The starting design was a 118-residue nanobody (VHH) directed at a RelE/ParE family toxin from a type II toxin-antitoxin system of Bacteroidota, of which the sequence used may be one domain.

Target sequence: MPVNVIYNKKFLKDLALLPSKQRIKVEKLVFQEIPAYEHLSEIKNLKKLQGYELYFRIRVGDYRIGLKIENQNLVFERILHRKDIYNLFP

Starting nanobody: QVQLVQSGGGLVQAGGSLRLSCAASVRLDSLATMGWYRQAPGKQRELVADIFRLGSTEYADSGKGRFTISRDNAKNTVYLQMNRLKPEDTAVYYCHAVVIPGGGARAWGQGTQVTVSS

All structures and outcomes were computed, with binding judged from predicted complexes and not measured. Residues are numbered sequentially along each chain, without an antibody numbering scheme.

In CDR1, binder A32 and T33 rested against target F31. In CDR2, F52 lay across target E27, K28 and F31, while L54 met target A16. Binder S56 hydrogen-bonded to target E27, D50 and E58 did so to target Q32, and E58 also formed a salt bridge with target K28. In CDR3, V98 contacted target Y7, I100 reached target L12, G104 paired backbones with the target strand at V5, and R106 lay against target P35 and A36. Each variant was built by mutating the best binder so far, called the reference, and compared with it.

A32V sharply lowered predicted affinity. The CDR1 alanine had rested against target F31, but with valine the binder could not be placed reliably. The added bulk may have been awkward beside the ring, although no contacts were available to show this.

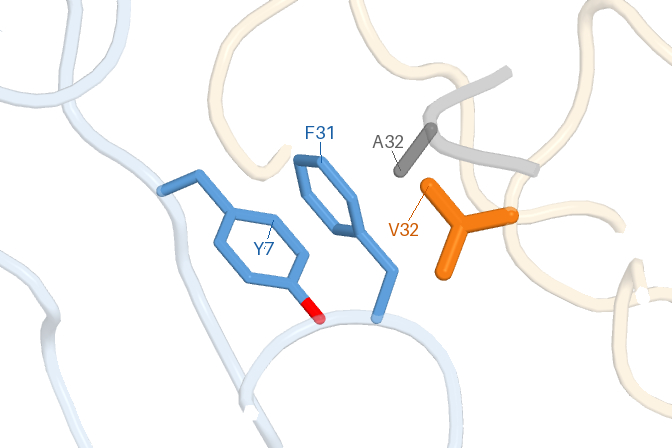
A32V beside target Y7 and F31, with the old side chain in gray, the new one in orange and target residues in blue. In every panel, a dashed line is a polar contact in that particular model; a bond that most other predictions lack is treated as absent in the text.

E58V produced tighter predicted binding than the reference and replaced it. Valine gave up the salt bridge to target K28 and the hydrogen bond to target Q32 but stayed against K28, and binder S56 gained contact with target I24. Exposed salt bridges often contribute little once the loss of hydration is counted, so a nonpolar contact with the lysine's aliphatic stem may have served better.

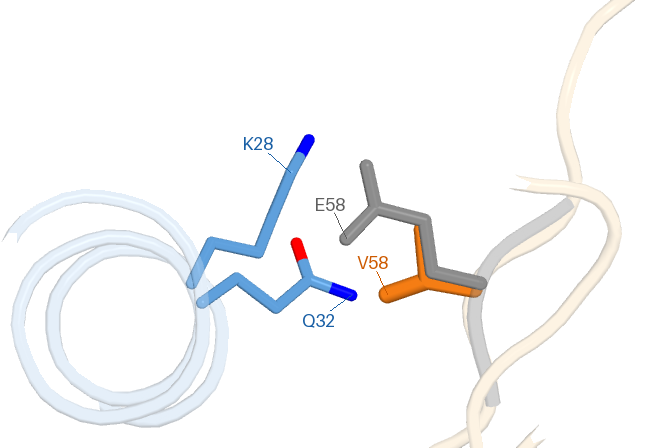
E58V with target K28 and Q32.

In the model, V99P left the binder worse at binding the target. Both valine and proline only grazed target Y7. Elsewhere, binder A32 gained contact with Y7 and S56 lost target I24, suggesting an indirect effect of CDR3 shape that the contacts did not fully explain.

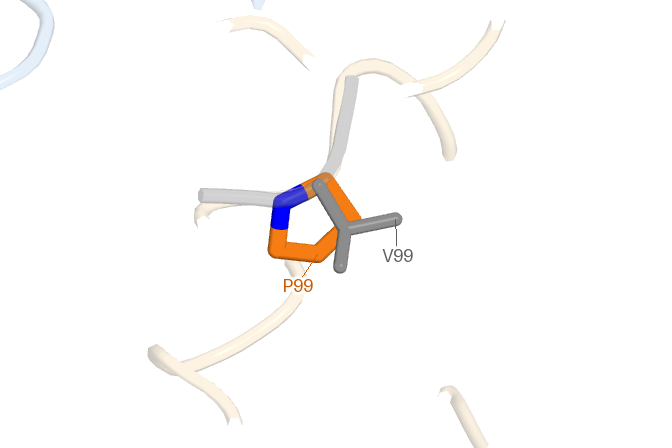
V99P, with no target residue near enough to be drawn.

Swapping in A32S+D50E+V99A gave a much weaker predicted binder, with no dependable placement on the target. The mutations put a hydroxyl beside target F31, lengthened the acid that had hydrogen-bonded to target Q32, and trimmed a side chain at the fringe of target Y7. Their effects could not be separated.

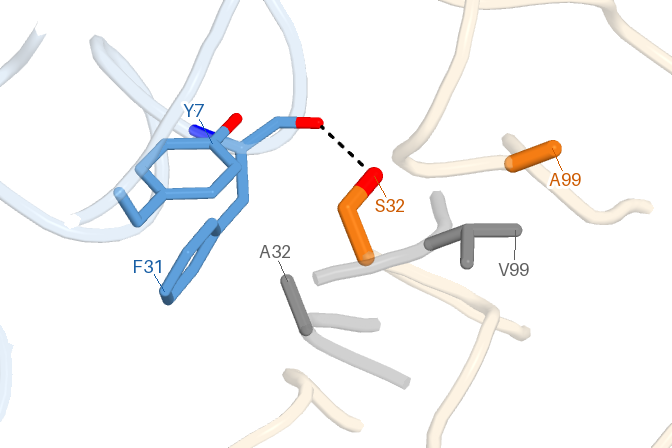
A32S and V99A with target Y7 and F31.

Grafting T33A onto the reference loosened its modelled grip. Threonine had sat against target F31, whereas alanine scarcely reached it. The lost side-chain bulk probably left this aromatic residue less well covered.

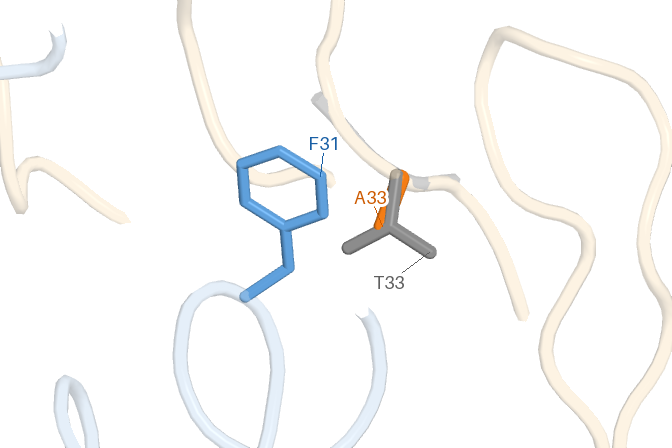
T33A with target F31.

I100V+P101N+A105N raised predicted affinity, and all three mutations were carried forward. Where I100 had contacted target L12, V100 lay against target Y7 and formed a backbone-to-backbone hydrogen bond with it. N105 hydrogen-bonded to the backbone of target V3 and V5 and met N4, whereas alanine had only brushed V5. Position 101 made no lasting contact in either form. Binder A32 also gained target Y7, while F52 lost target Q32. Closer pairing of CDR3 with the target's strand plausibly explained the gain, but no single mutation could be credited.

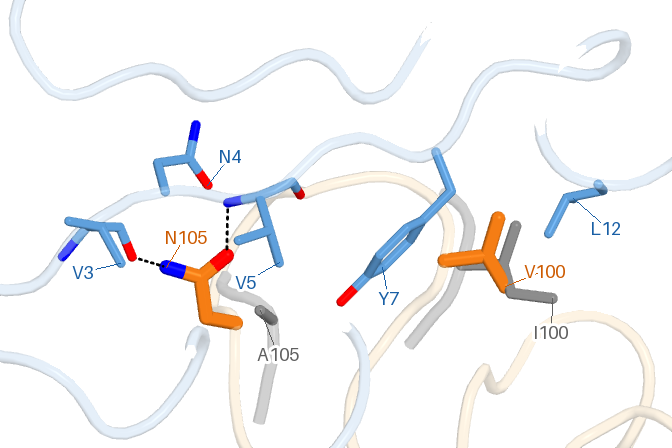
I100V and A105N with target V3, N4, V5, Y7 and L12.

Relative to the new reference, V98T produced far looser predicted binding. Valine had by now settled against target P35, but threonine lost that contact and only skimmed target F31. Binder G104 gained a backbone hydrogen bond to target N4, while N105 lost target V3 and N4, and R106 lost target A36. Since the two side chains are similar in shape, the likely cause was a hydroxyl in a nonpolar site.

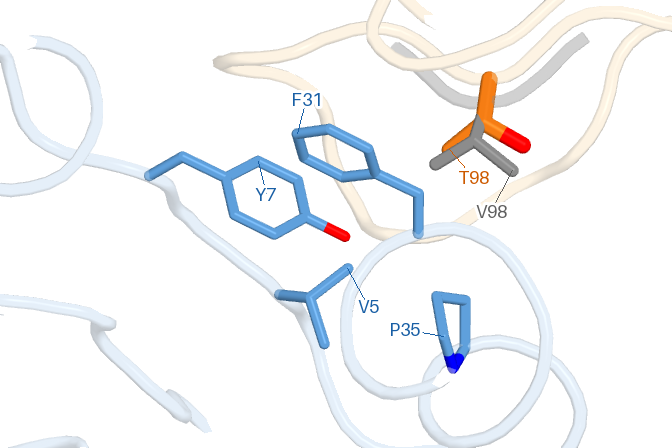
V98T with target V5, Y7, F31 and P35.

A32F+S56Y+V100I appeared to leave the binder much worse at binding, and the model found no convincing arrangement of the complex. Large rings replaced the alanine beside target Y7 and F31 and the serine bonded to target E27, while the residue against Y7 at position 100 grew slightly. Crowding was plausible but could not be assigned to one site.

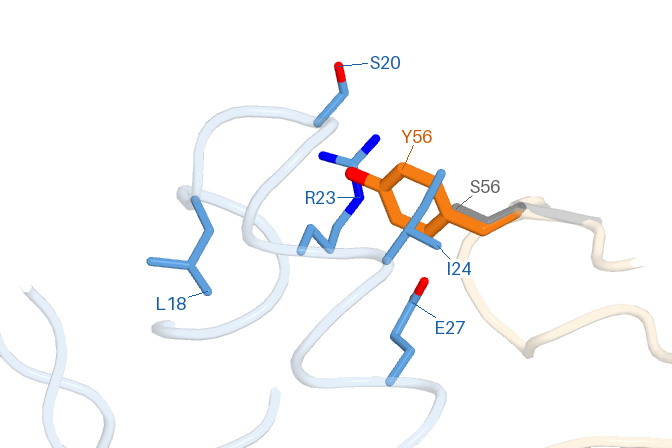
S56Y, with the variant laid onto the earlier design's pose, beside target L18, S20, R23, I24 and E27.

Introducing A32V+V100N+G102S yielded a weaker predicted binder. V32 kept the contacts with target Y7 and F31, so valine could be accommodated in this setting, and N100 still lay against Y7 and bonded to its backbone. S102, however, lost the glycine's backbone pairing with target V5 and only brushed N4 and I6. Binder T33 traded side-on contact with F31 for a hydrogen bond to its backbone, and F52 regained target Q32. Poorer strand pairing may have mattered, though G102S was not tested alone.

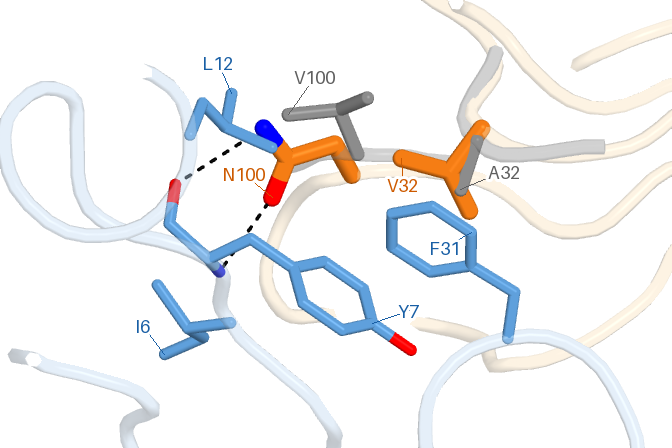
V100N and A32V with target I6, Y7, L12 and F31.

Adding F52Y to the reference greatly loosened its predicted grip. Tyrosine kept the ring's contacts with target E27, K28 and F31 and added a hydrogen bond to target Q32. However, binder D50 lost its own bond to Q32, and V58 lost K28. The hydroxyl seemed to displace existing interactions more than it added to them.

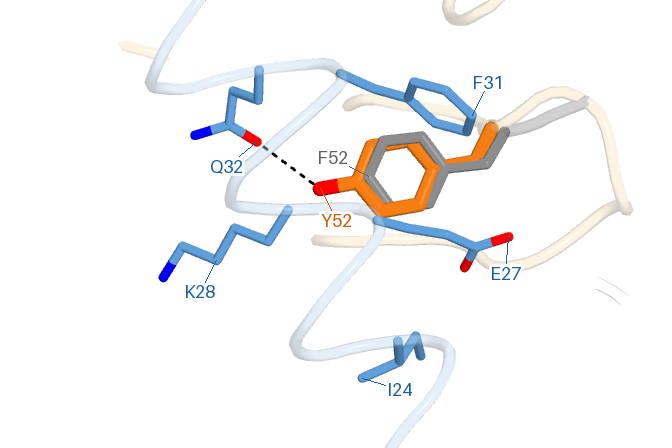
F52Y with target I24, E27, K28, F31 and Q32.

The effect of R106Y was a steep fall in predicted affinity. Like arginine, tyrosine lay against target P35 and A36, and it also hydrogen-bonded to the backbone of target Q32. Binder G104 gained backbone pairing with target V5, but N105 lost target V3 and N4. The rigid ring may have shifted CDR3 along the strand, although the contacts explained the size of the loss poorly.

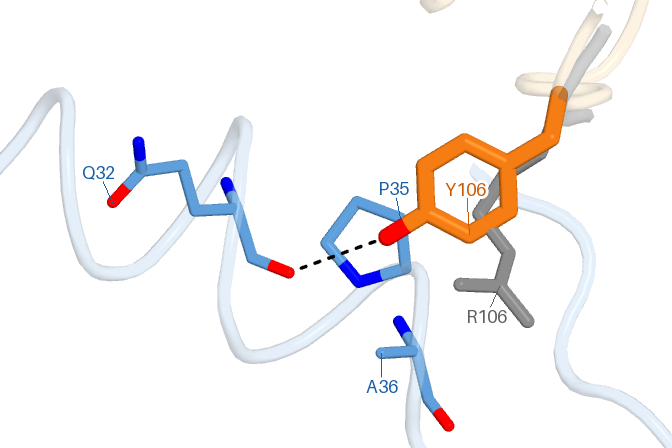
R106Y with target Q32, P35 and A36.

F52L gave far looser modelled binding than the reference. Leucine still met target E27 and K28 but no longer reached F31, which binder R53 contacted instead. Binder L54 moved from target A16 to R23 and E27, and the hydrogen bonds from S56 to target E27 and from V100 to target Y7 disappeared. Such widespread rearrangement suggested that the phenyl ring helped set the position of the whole binder.

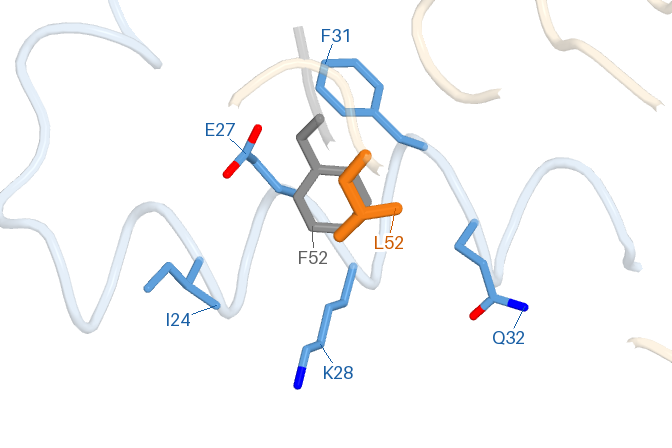
F52L with target I24, E27, K28, F31 and Q32.

In the model, R53I left the binder better at binding the target, and this variant became the reference. Arginine had hardly reached target L12, whereas isoleucine lay against both L12 and F31. Binder F52 gained target I24 and Q32, and D50 also drew closer to Q32. A branched hydrocarbon probably suited this nonpolar patch better than a long, charged side chain.

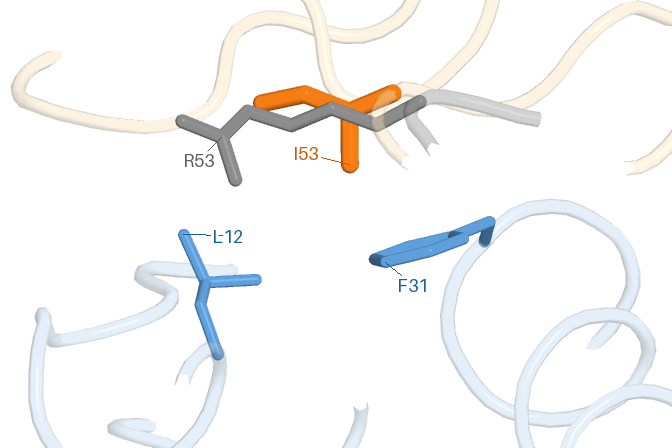
R53I with target L12 and F31.

Substituting S56N gave a predicted binder about as good as the reference, so serine was retained. Asparagine preserved the hydrogen bond to target E27 and added contact with target I24 and E27. Either small hydrogen-bond donor apparently sufficed.

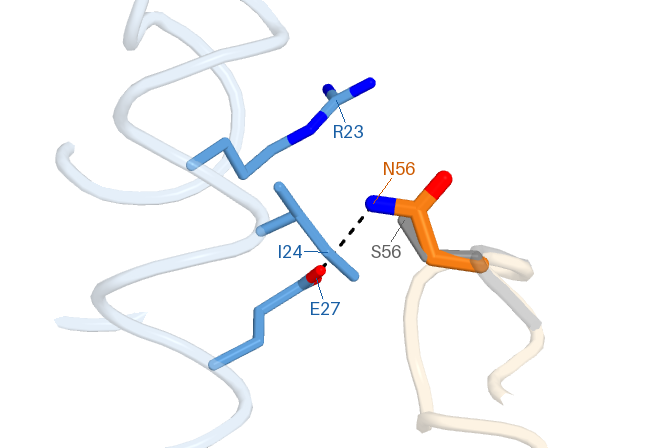
S56N with target R23, I24 and E27.

Grafting on F52Q+L54K+S56I severely loosened the predicted grip, leaving the binder's position uncertain. The mutations removed the ring spanning target I24 to Q32, put a charge where leucine had met target L15 and A16, and removed the donor to target E27. Each was a plausible mismatch, but their shares were unknown.

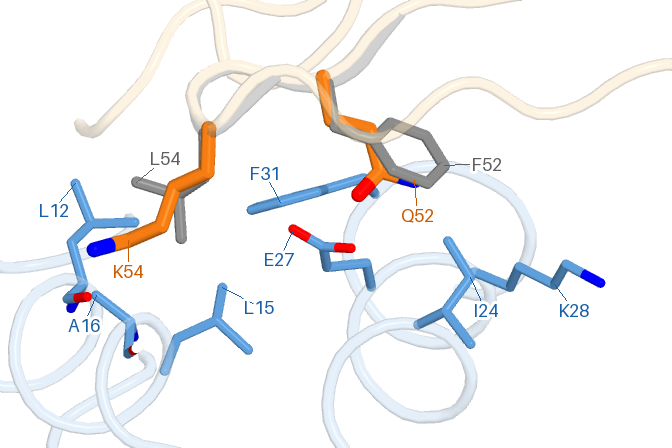
F52Q and L54K, with the variant laid onto the earlier design's pose, beside target L12, L15, A16, I24, E27, K28 and F31.

T33F lowered predicted affinity by a wide margin. Phenylalanine kept contact with target F31 and extended to Q32, and binder N101 gained contact with target I6 and a bond to the backbone of Y7. However, binder F52 lost target I24 and K28, and D50 lost its close fit against Q32. The ring probably pushed CDR2 away from the helix. Together with T33A, this pointed to a preference for intermediate size.

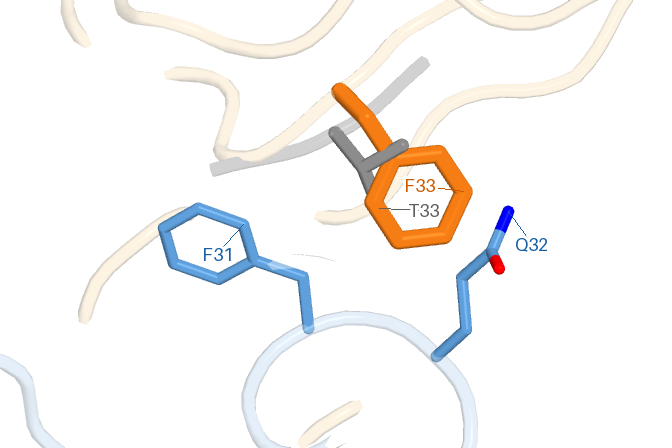
T33F with target F31 and Q32.

V99P, applied to the current reference, produced tighter predicted binding and was carried forward. Proline, like valine, only grazed target V5 and Y7. Binder N105 gained target P2, T33 exchanged side-on contact with target F31 for a hydrogen bond to its backbone, and D50 sat less closely against target Q32. The same mutation had been unfavorable before positions 53, 100, 101 and 105 changed. Proline's backbone constraint may have suited only the remodelled CDR3, which no longer had a proline at 101.

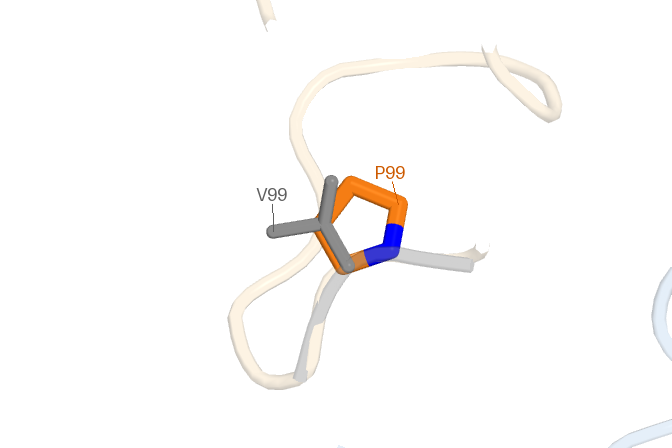
V99P, with no target residue close enough to appear.

On this background, F52Y appeared to leave the modelled binder far worse at binding. Tyrosine kept target E27 and F31 and hydrogen-bonded to Q32, but lost I24 and K28. Binder D50 again lost its bond to Q32 and V58 its contact with K28, while T33 lost its bond to the F31 backbone. The repetition strengthened the inference that the site had no comfortable place for a hydroxyl.

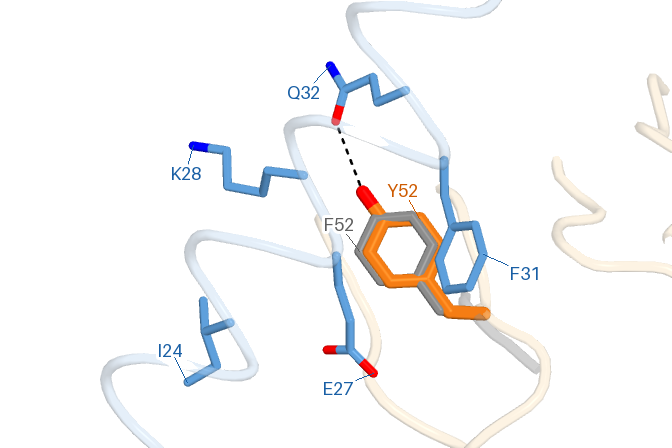
F52Y with target I24, E27, K28, F31 and Q32.

Swapping in V100L left predicted binding essentially unchanged, and valine was kept. Leucine preserved both the backbone pairing and the contact with target Y7, and also reached target L12, while binder G104 lost its backbone hydrogen bond to target N4. The gain and loss may have offset each other.

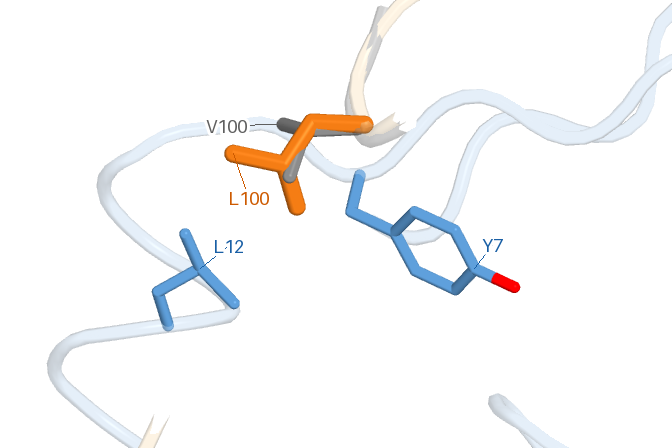
V100L with target Y7 and L12.

The best design overall carried R53I+E58V+V99P+I100V+P101N+A105N. Its interface was modelled with confidence, and it was predicted to bind far better than the starting nanobody.

Final sequence: QVQLVQSGGGLVQAGGSLRLSCAASVRLDSLATMGWYRQAPGKQRELVADIFILGSTVYADSGKGRFTISRDNAKNTVYLQMNRLKPEDTAVYYCHAVPVNGGGNRAWGQGTQVTVSS

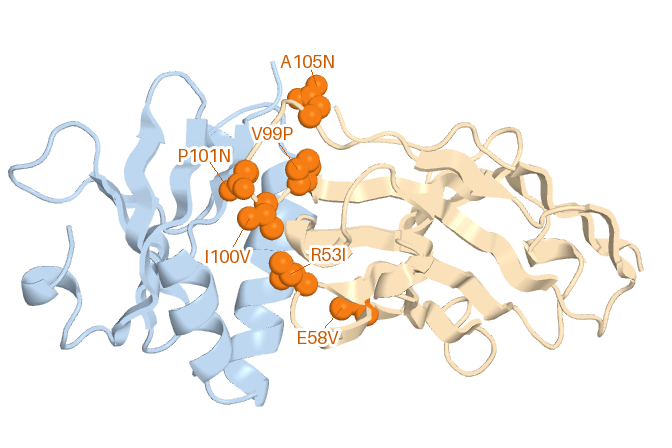
The final complex, with the target in pale blue, the binder in pale orange and side chains that differ from the start as orange spheres.

The predictions favored a binder that covered the helical surface around target F31 with closely fitted, mostly nonpolar side chains. Phenylalanine at binder position 52 was central, spanning target I24, E27, K28, F31 and Q32. Around it, aliphatic residues suited position 53 against target L12 and F31, 54 against L15 and A16, 58 against K28, and 98 against P35. Alanine at 32 and threonine at 33 fitted beside F31. The accompanying polar contacts came from D50 to target Q32 and from serine or asparagine at 56 to target E27.

The predictions also favored CDR3 running along the target's N-terminal strand, with backbone hydrogen bonds from valine or leucine at 100 to target Y7, from G102 to V5 and from G104 to N4, and with N105 reaching P2. Proline at 99 helped only in the later background. The changes to avoid were a hydroxyl at 52 or 98, loss of the ring at 52, a much smaller or larger residue at 33, and tyrosine in place of R106, and no variant that altered A32 fared well. A new hydrogen bond or contact was not enough in these models when it came at the expense of neighboring ones.